Client: The target is an antirestriction protein from Pseudomonadota. Its sequence is: MNTERIEARIVPEDARLSILPRHFGQKMQIVEDRIYDFMRMFSSTYQGGWWQFYELSNGGFYMSPPEAVYDVSIPGNGFSGQMSADAAGITVCLFTFSHLSFEYPDAMWVEHFYWLGSFAGDHAEASLIFEAID

My starting minibinder, of 85 residues, is: MLTAKEIFELAYEDAKKRGDERLVKILEEKGASLFSDDGDEEDLYARLNRRLDEMLEEQGETEETFDEMVIIRAVREIIRRRRAQ

The predicted pose of the binder on its target:
């Protein structure tokens, strides 16, 4: 069976503690906390909660917040719009990988940005996601 | 609302159930000193988040720092799971 699409798989609860160090090593906690920080900065409707973790078949990772829809506003590029949880999660993860690539240069940030960006290209809200990260 | 000691016990039992031998060993050797004489789980959660922030600001990665981060993440996960229920 040949698979050409990038699939997302939910990380089961008993793997949540191991999945971040596997992808990000010693930076595991800064990645997670920075993702939450960007979500707080970009959405006034975000009130925390239990995020879902995902692994991508191409090697990528992302997380999504628990509510169905969020109002997202990004002052730096003027983006304002409503996004699904999935799209908002992808967006803040892409911001995180981009931001950390400048703060802690390492090839893994560029790899994760590229893997997630490739997945986002096939997403139903791709136009919205790419507008948000522009 | 649970005490910090009760949260530690939940984290320990969870690690045992998952077969996480490394975490079990770390919790047995180092866990009690990190959770002695603490308030409730809300006080613990705030303290754990502050400690993680401090660790992220520190330079150098050591086995001791990694072990502490692993414990803190495991205990924090228990609290976060409880909040989600």
């Amino acid at each position: 069976m040949n698979t050409e699409r990038i699939e997302a798989r939910i990380v089961p609860e008993d793997a949540r503690l191991s999945i971040l160090p596997r992808h990000f090593g010693q930076k595991m906690q800064i990645v997670e906390d920075r993702i939450y920080d960007f979500m707080r900065m970009f959405s006034s409707t975000y009130q925390g909660g239990w995020w879902q973790f995902y692994e991508l078949s191409n090697g990528g990772f992302y997380m999504s917040p628990p509510e169905a829809v969020y109002d997202v506003s990004i002052p730096g590029n003027g983006f304002s719009g409503q996004m699904s949880a999935d799209a908002a999660g992808i967006t803040v993860c892409l911001f995180t990988f981009s931001h950390l690539s400048f703060e802690y240069p390492d090839a893994m940030w560029v790899e994760h940005f590229y893997w997630l960006g490739s997945f986002a290209g096939d997403h139903a809200e791709a136009s919205l996601i790419f507008e948000a990260i522009d | 609302m649970l005490t910090a000691k009760e949260i530690f016990e939940l984290a320990y039992e969870d690690a045992k159930k998952r077969g996480d031998e490394r975490l079990v060993k770390i919790l047995e050797e180092k866990g009690a000193s990190l959770f002695s004489d603490d308030g409730d789980e809300e006080d613990l959660y705030a303290r754990l988040n502050r400690r993680l922030d401090e660790m992220l600001e520190e330079q150098g990665e050591t086995e001791e720092t990694f072990d502490e981060m692993v414990i803190i993440r495991a205990v924090r996960e228990i609290i976060r799971r409880r909040r989600a229920q």

Where does it sit?

Consultant: On a mostly helical target surface, where L17, M28 and W50 lie among charged residues such as E13, R16, E32 and D33. The binder faces it mainly with helices 3 and 4. Every structure and binding effect here comes from computation, with no experiment behind it.

Client: Binder R73, in helix 4, touches target L17, M28 and Q29, hydrogen-bonds to Q29 and the L17 backbone, and forms a salt bridge with E32. Does R73Y give better affinity?

Consultant: No, far poorer predicted affinity. No reliable pose emerges, perhaps because tyrosine cannot replace arginine's charge and multiple hydrogen bonds.

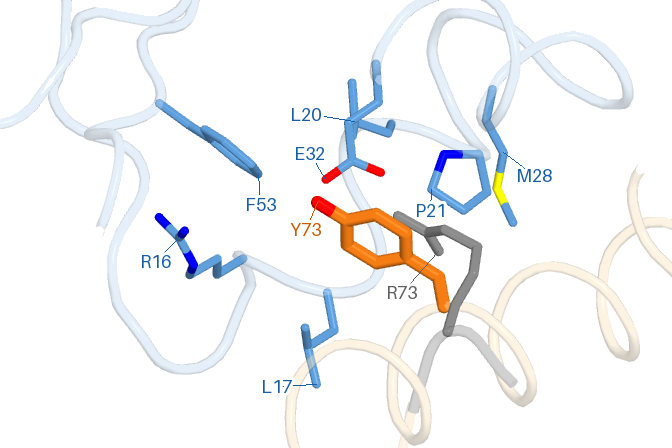
R73Y near target L17, M28 and E32, with the old side chain gray, the new one orange and target residues blue. Only one of the repeated predictions is pictured each time, with dashes for its possible hydrogen bonds; the text goes by what most predictions agree on, which may be fewer bonds.

Client: Binder E61, in a loop, touches target Q26 and pairs with K27. Any benefit from E61W?

Consultant: None, it's a large predicted liability. The binder's placement becomes uncertain. A bulky, neutral ring probably suits this polar edge poorly.

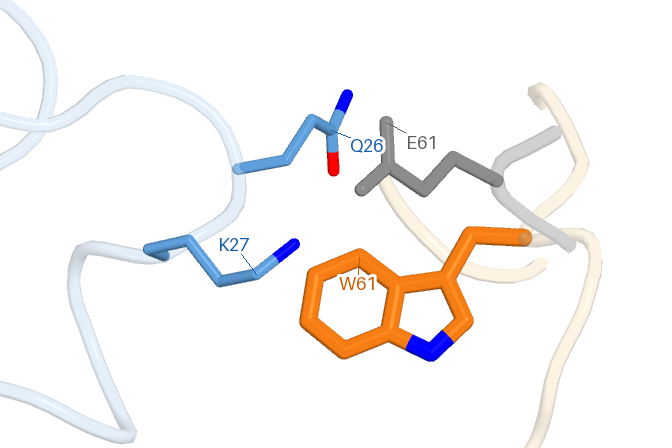
E61W overlaid on the earlier pose, beside target Q26 and K27.

Client: Binder L52, in helix 3, touches target Q29, and M69, in helix 4, touches M28 and Q29. Assume L52A and M69A together. Does binding drop?

Consultant: No, it's predicted to rise, making this the current lead. A52 only grazes the target, while A69 still meets Q29. Less bulk may ease crowding there, though neither change can be credited alone.

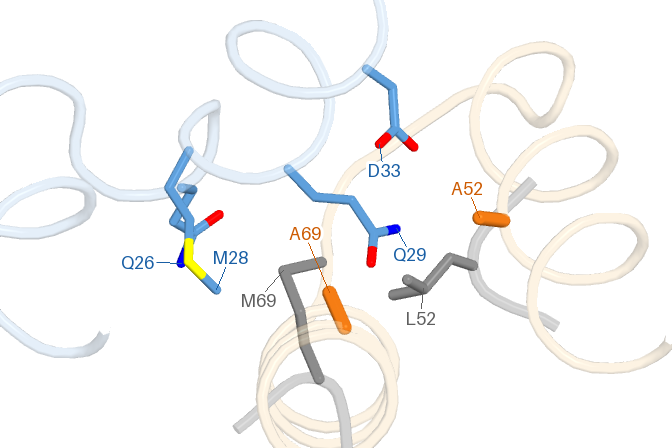
L52A and M69A near target M28, Q29 and D33.

Client: In helix 4, binder E77 pairs with target R16 and R81 with E13. Both touch W50, and E77 also meets L17. Does E77Q with R81E improve on the current lead?

Consultant: No, predicted affinity is far poorer, with no dependable pose. Neutralizing one charge and reversing the other probably costs both salt bridges.

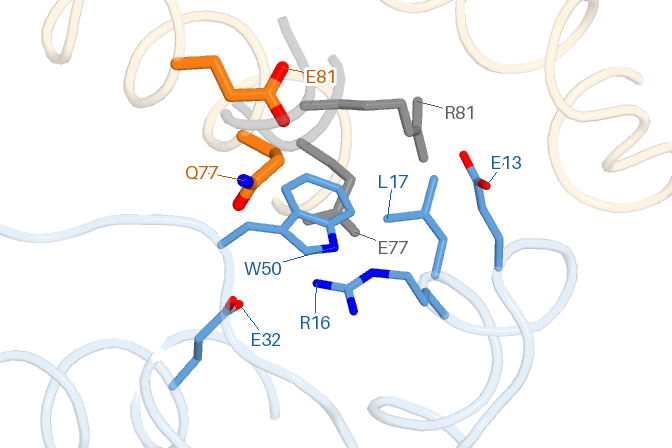
E77Q and R81E near target E13, R16 and W50.

Client: Any benefit from E77D alone, at that same contact with target R16, L17 and W50?

Consultant: None, it's a large predicted liability. Aspartate keeps the same partners, so the contacts don't explain it. Its shorter reach may strain the fit.

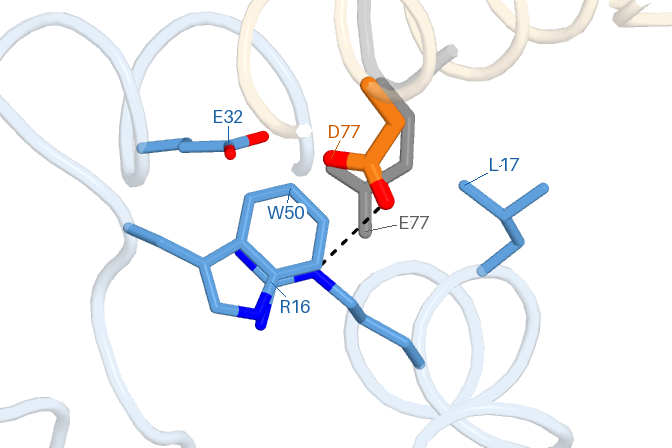
E77D near target R16, L17 and W50.

Client: Binder L56, in helix 3, rests against target I30. With L56D, does binding drop?

Consultant: No, it's predicted to rise, and this becomes the current lead. D56 still touches I30 and gains a backbone hydrogen bond to target Y104. A polar side chain may suit this spot, despite target D33's like charge nearby.

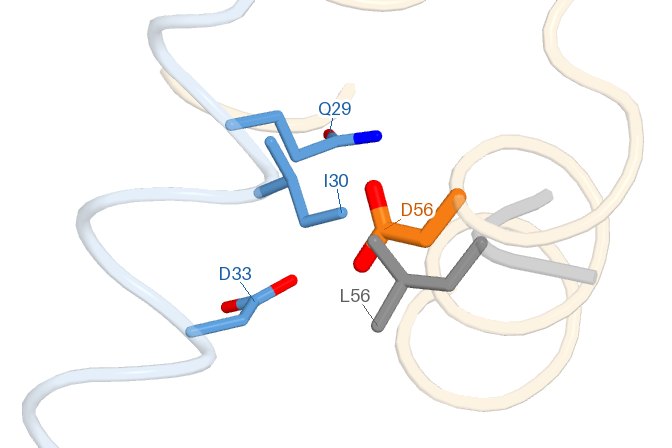
L56D near target Q29, I30 and D33.

Client: Binder A84, at the end of helix 4, lies against target W50. Does A84G give better affinity?

Consultant: No, far poorer predicted affinity. Glycine merely brushes target Q47, G48 and G49. Losing the methyl likely removes packing on W50 and loosens the helix.

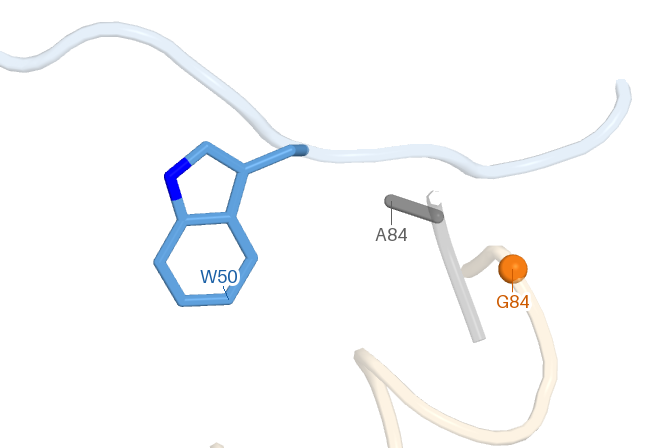
A84G beside target W50.

Client: Any benefit from A84Q at that W50 contact?

Consultant: None, it's a predicted liability. Glutamine still touches W50, so the cause is unclear, though a long polar chain may fit less neatly.

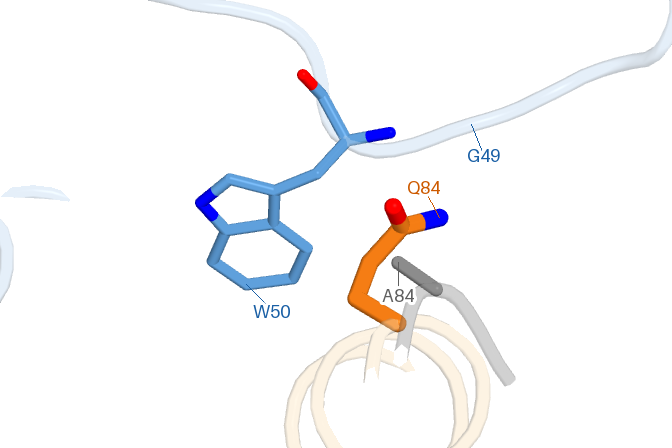
A84Q beside target G49 and W50.

Client: Binder R81 pairs with target E13, touches W50 and lies near R16. Assume R81K. Does binding drop?

Consultant: No, it's predicted to rise, and this is now the current lead. Lysine keeps E13 and W50 without the close approach to positive R16, which plausibly eases repulsion. Binder D56's bond to target Y104 disappears.

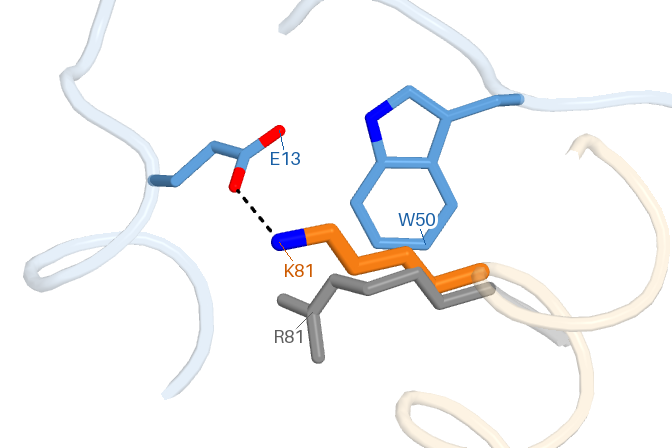
R81K near target E13 and W50.

Client: Binder R18, in helix 1, touches target D14, while R73 engages L17, L20, M28, Q29 and E32. Does R18A with R73Y give better affinity?

Consultant: No, poorer predicted affinity. A18 scarcely reaches D14. Tyrosine packs broadly on target L17, L20, P21, M28 and Q29, but lacks the E32 salt bridge, which may contribute.

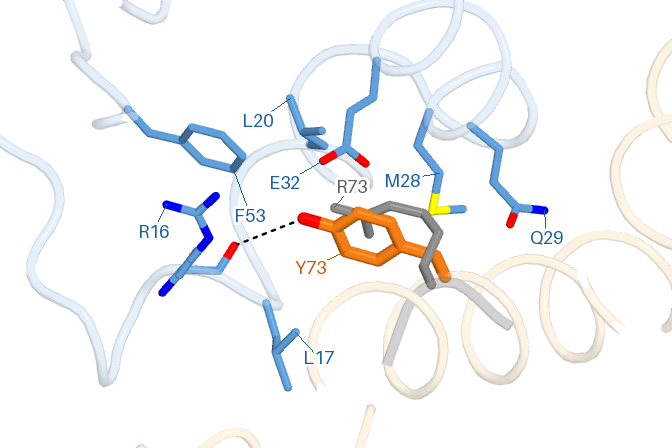
R73Y among target L17, L20, M28 and E32.

Client: Binder D56 now hydrogen-bonds to target Q29 and touches I30 and D33. Any benefit from reverting with D56L?

Consultant: None, it's a predicted liability. Leucine keeps only I30, again suggesting that polar contact is worth more here than hydrophobic bulk.

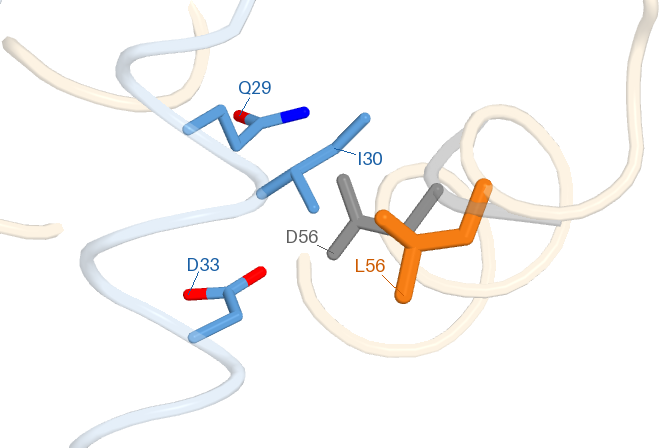
D56L near target Q29, I30 and D33.

Client: Back at binder A84, against target W50, assume A84V. Does binding drop?

Consultant: Yes, it's predicted to drop. Valine touches both W50 and G49, but its branched shape may sit poorly in the helix.

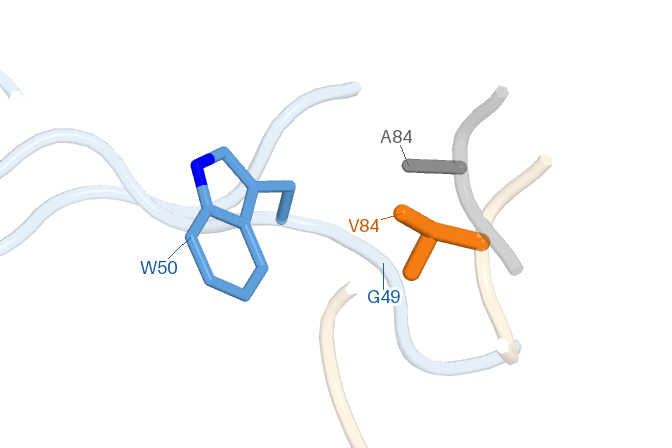
A84V beside target G49 and W50.

Client: Binder R18 touches target D14, and K81 meets E13 and W50. Does R18S with K81Y give better affinity?

Consultant: No, about equal predicted affinity, so the current lead stays. S18 hardly reaches D14, and Y81 keeps W50 but loses the E13 salt bridge. Ring packing or small shifts elsewhere may compensate.

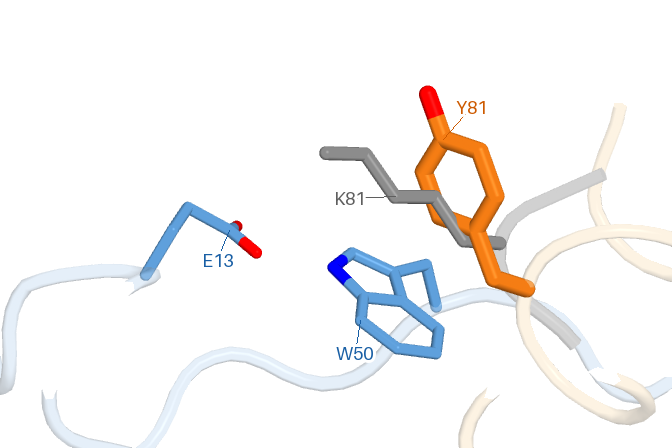
K81Y near target E13 and W50.

Client: Binder A69 touches target Q29, and R73 spans L17 to E32. Any benefit from A69S with R73Y?

Consultant: None, the pair is a predicted liability. Serine makes only glancing contact, and tyrosine again offers packing without the E32 salt bridge. Binder E61 also loses its pairing with target K27, so the cause may be shared.

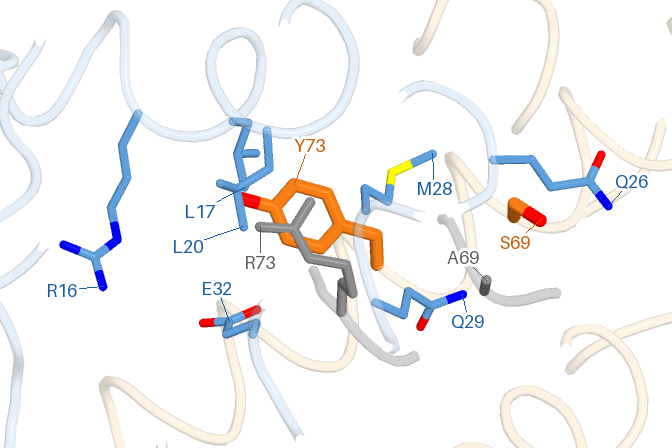
A69S and R73Y near target L17, M28, Q29 and E32.

Client: Binder A52 only skims target Q29 and D33. With A52T, does binding drop?

Consultant: Yes, it's predicted to drop. Threonine presses against Q29, while binder R73 loses that contact. This fits the idea that space around Q29 is limited.

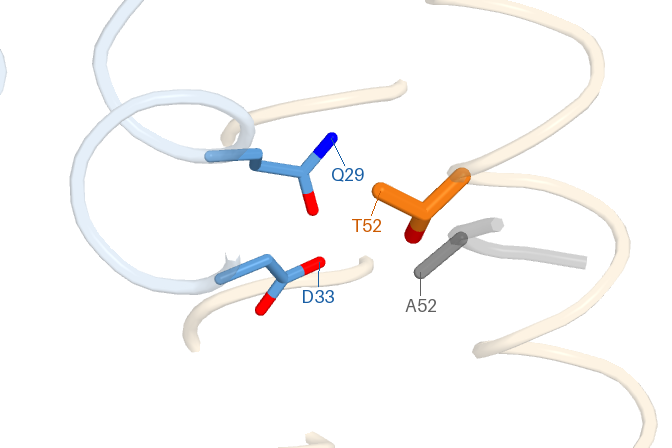
A52T near target Q29 and D33.

Client: Binder R80, in helix 4, pairs with target E32 and lies against Y36 and W50. Does R80L give better affinity?

Consultant: No, poorer predicted affinity. Leucine hardly reaches any of them, probably giving up both charge pairing and aromatic contact.

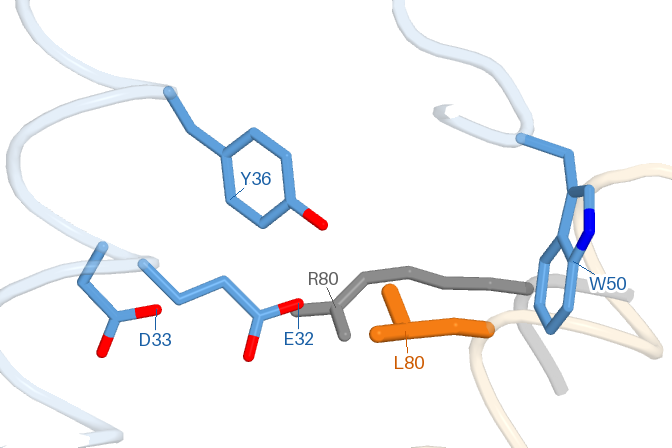
R80L near target E32, Y36 and W50.

Client: Binder R76, also in helix 4, forms a salt bridge with target D33. Any benefit from R76Y?

Consultant: None, it's a large predicted liability, and the pose becomes unreliable. The acidic D33 likely needs a positive partner here.

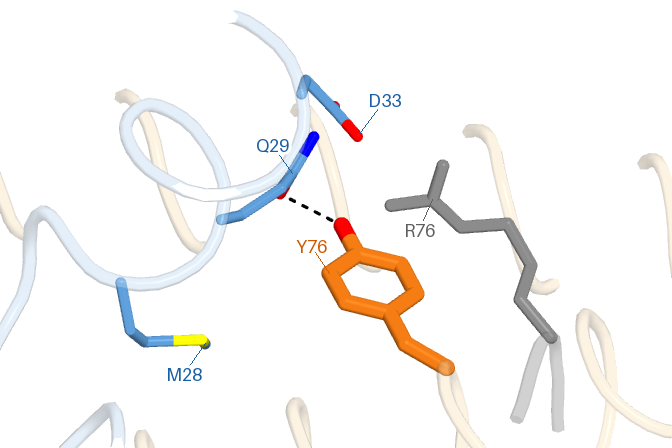
R76Y near target M28, Q29 and D33.

Client: In helix 4, binder V70 touches target M28, and R80 meets E32, Y36 and W50. Assume V70K with R80D. Does binding drop?

Consultant: No, it's predicted to stay level, and the current lead stands. K70 keeps M28, while D80 retains only W50. New contacts from binder R18 to target D14 and L17 may offset the loss, but that is uncertain.

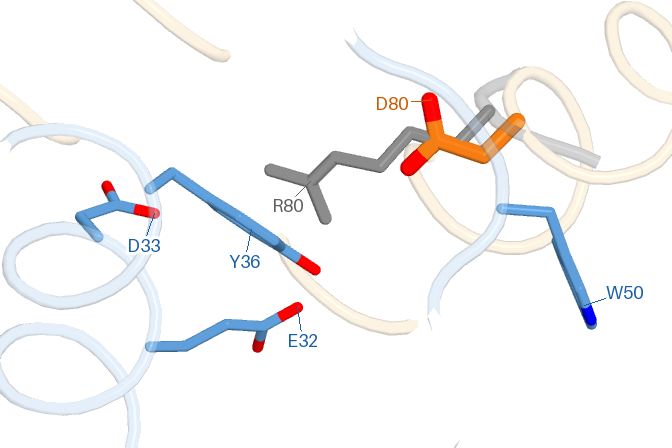
R80D near target E32, Y36 and W50.

Client: Binder F66, in helix 4, rests on target P21, Q26 and M28. Does F66M give better affinity when paired with R80H at the E32, Y36 and W50 contact?

Consultant: No, poorer predicted affinity. M66 trades target M28 for G25, and H80 hydrogen-bonds to E32 but leaves both aromatic rings. Either loss could be responsible.

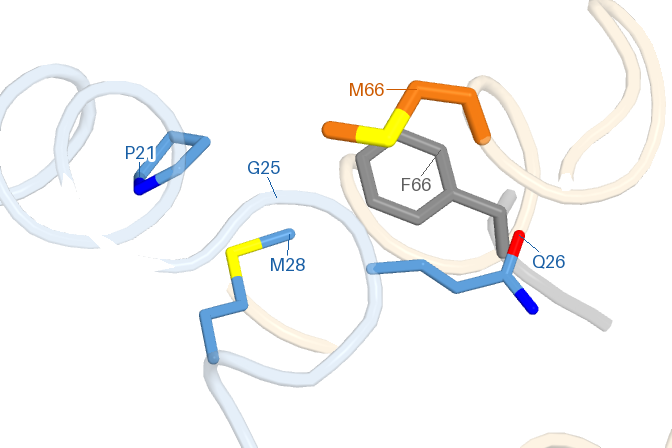
F66M near target P21, G25, Q26 and M28.

Client: Which design is best overall?

Consultant: The one carrying L52A, M69A, L56D and R81K. It has a confidently modelled interface and far better predicted binding than the start. Its sequence is: MLTAKEIFELAYEDAKKRGDERLVKILEEKGASLFSDDGDEEDLYARLNRRADEMDEEQGETEETFDEAVIIRAVREIIRKRRAQ

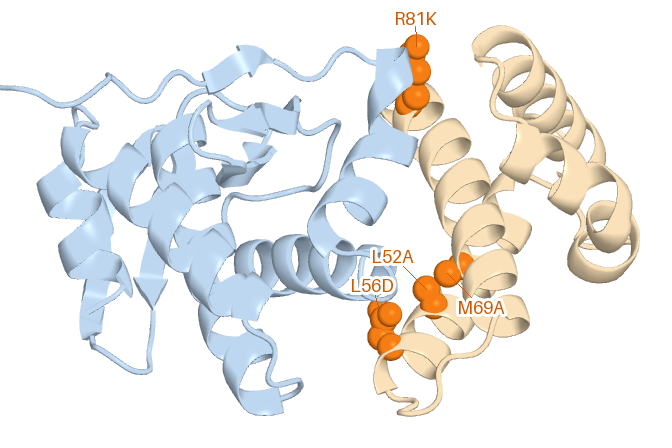
The final complex, with the target pale blue, the binder pale orange and side chains that differ from the start as orange spheres.

Client: What does this target want from a binder?

Consultant: The predictions favor matched charges, mostly along helix 4: binder R73 facing target E32, R76 facing D33 and E77 facing R16, plus loop residue E61 facing K27. Lysine suits position 81, by target E13 and W50, and arginine suits 80, although each can be replaced in some combinations without predicted loss.

They also favor alanines at binder 52 and 69 near target Q29, aspartate at 56, and alanine at 84 against W50. Binder F66 supplies packing on target P21 and M28, though no round isolates its value. Avoid aromatic replacements at binder 61, 73 and 76, a shorter acid at 77, leucine at 56 or 80, threonine at 52, and glycine or added bulk at 84.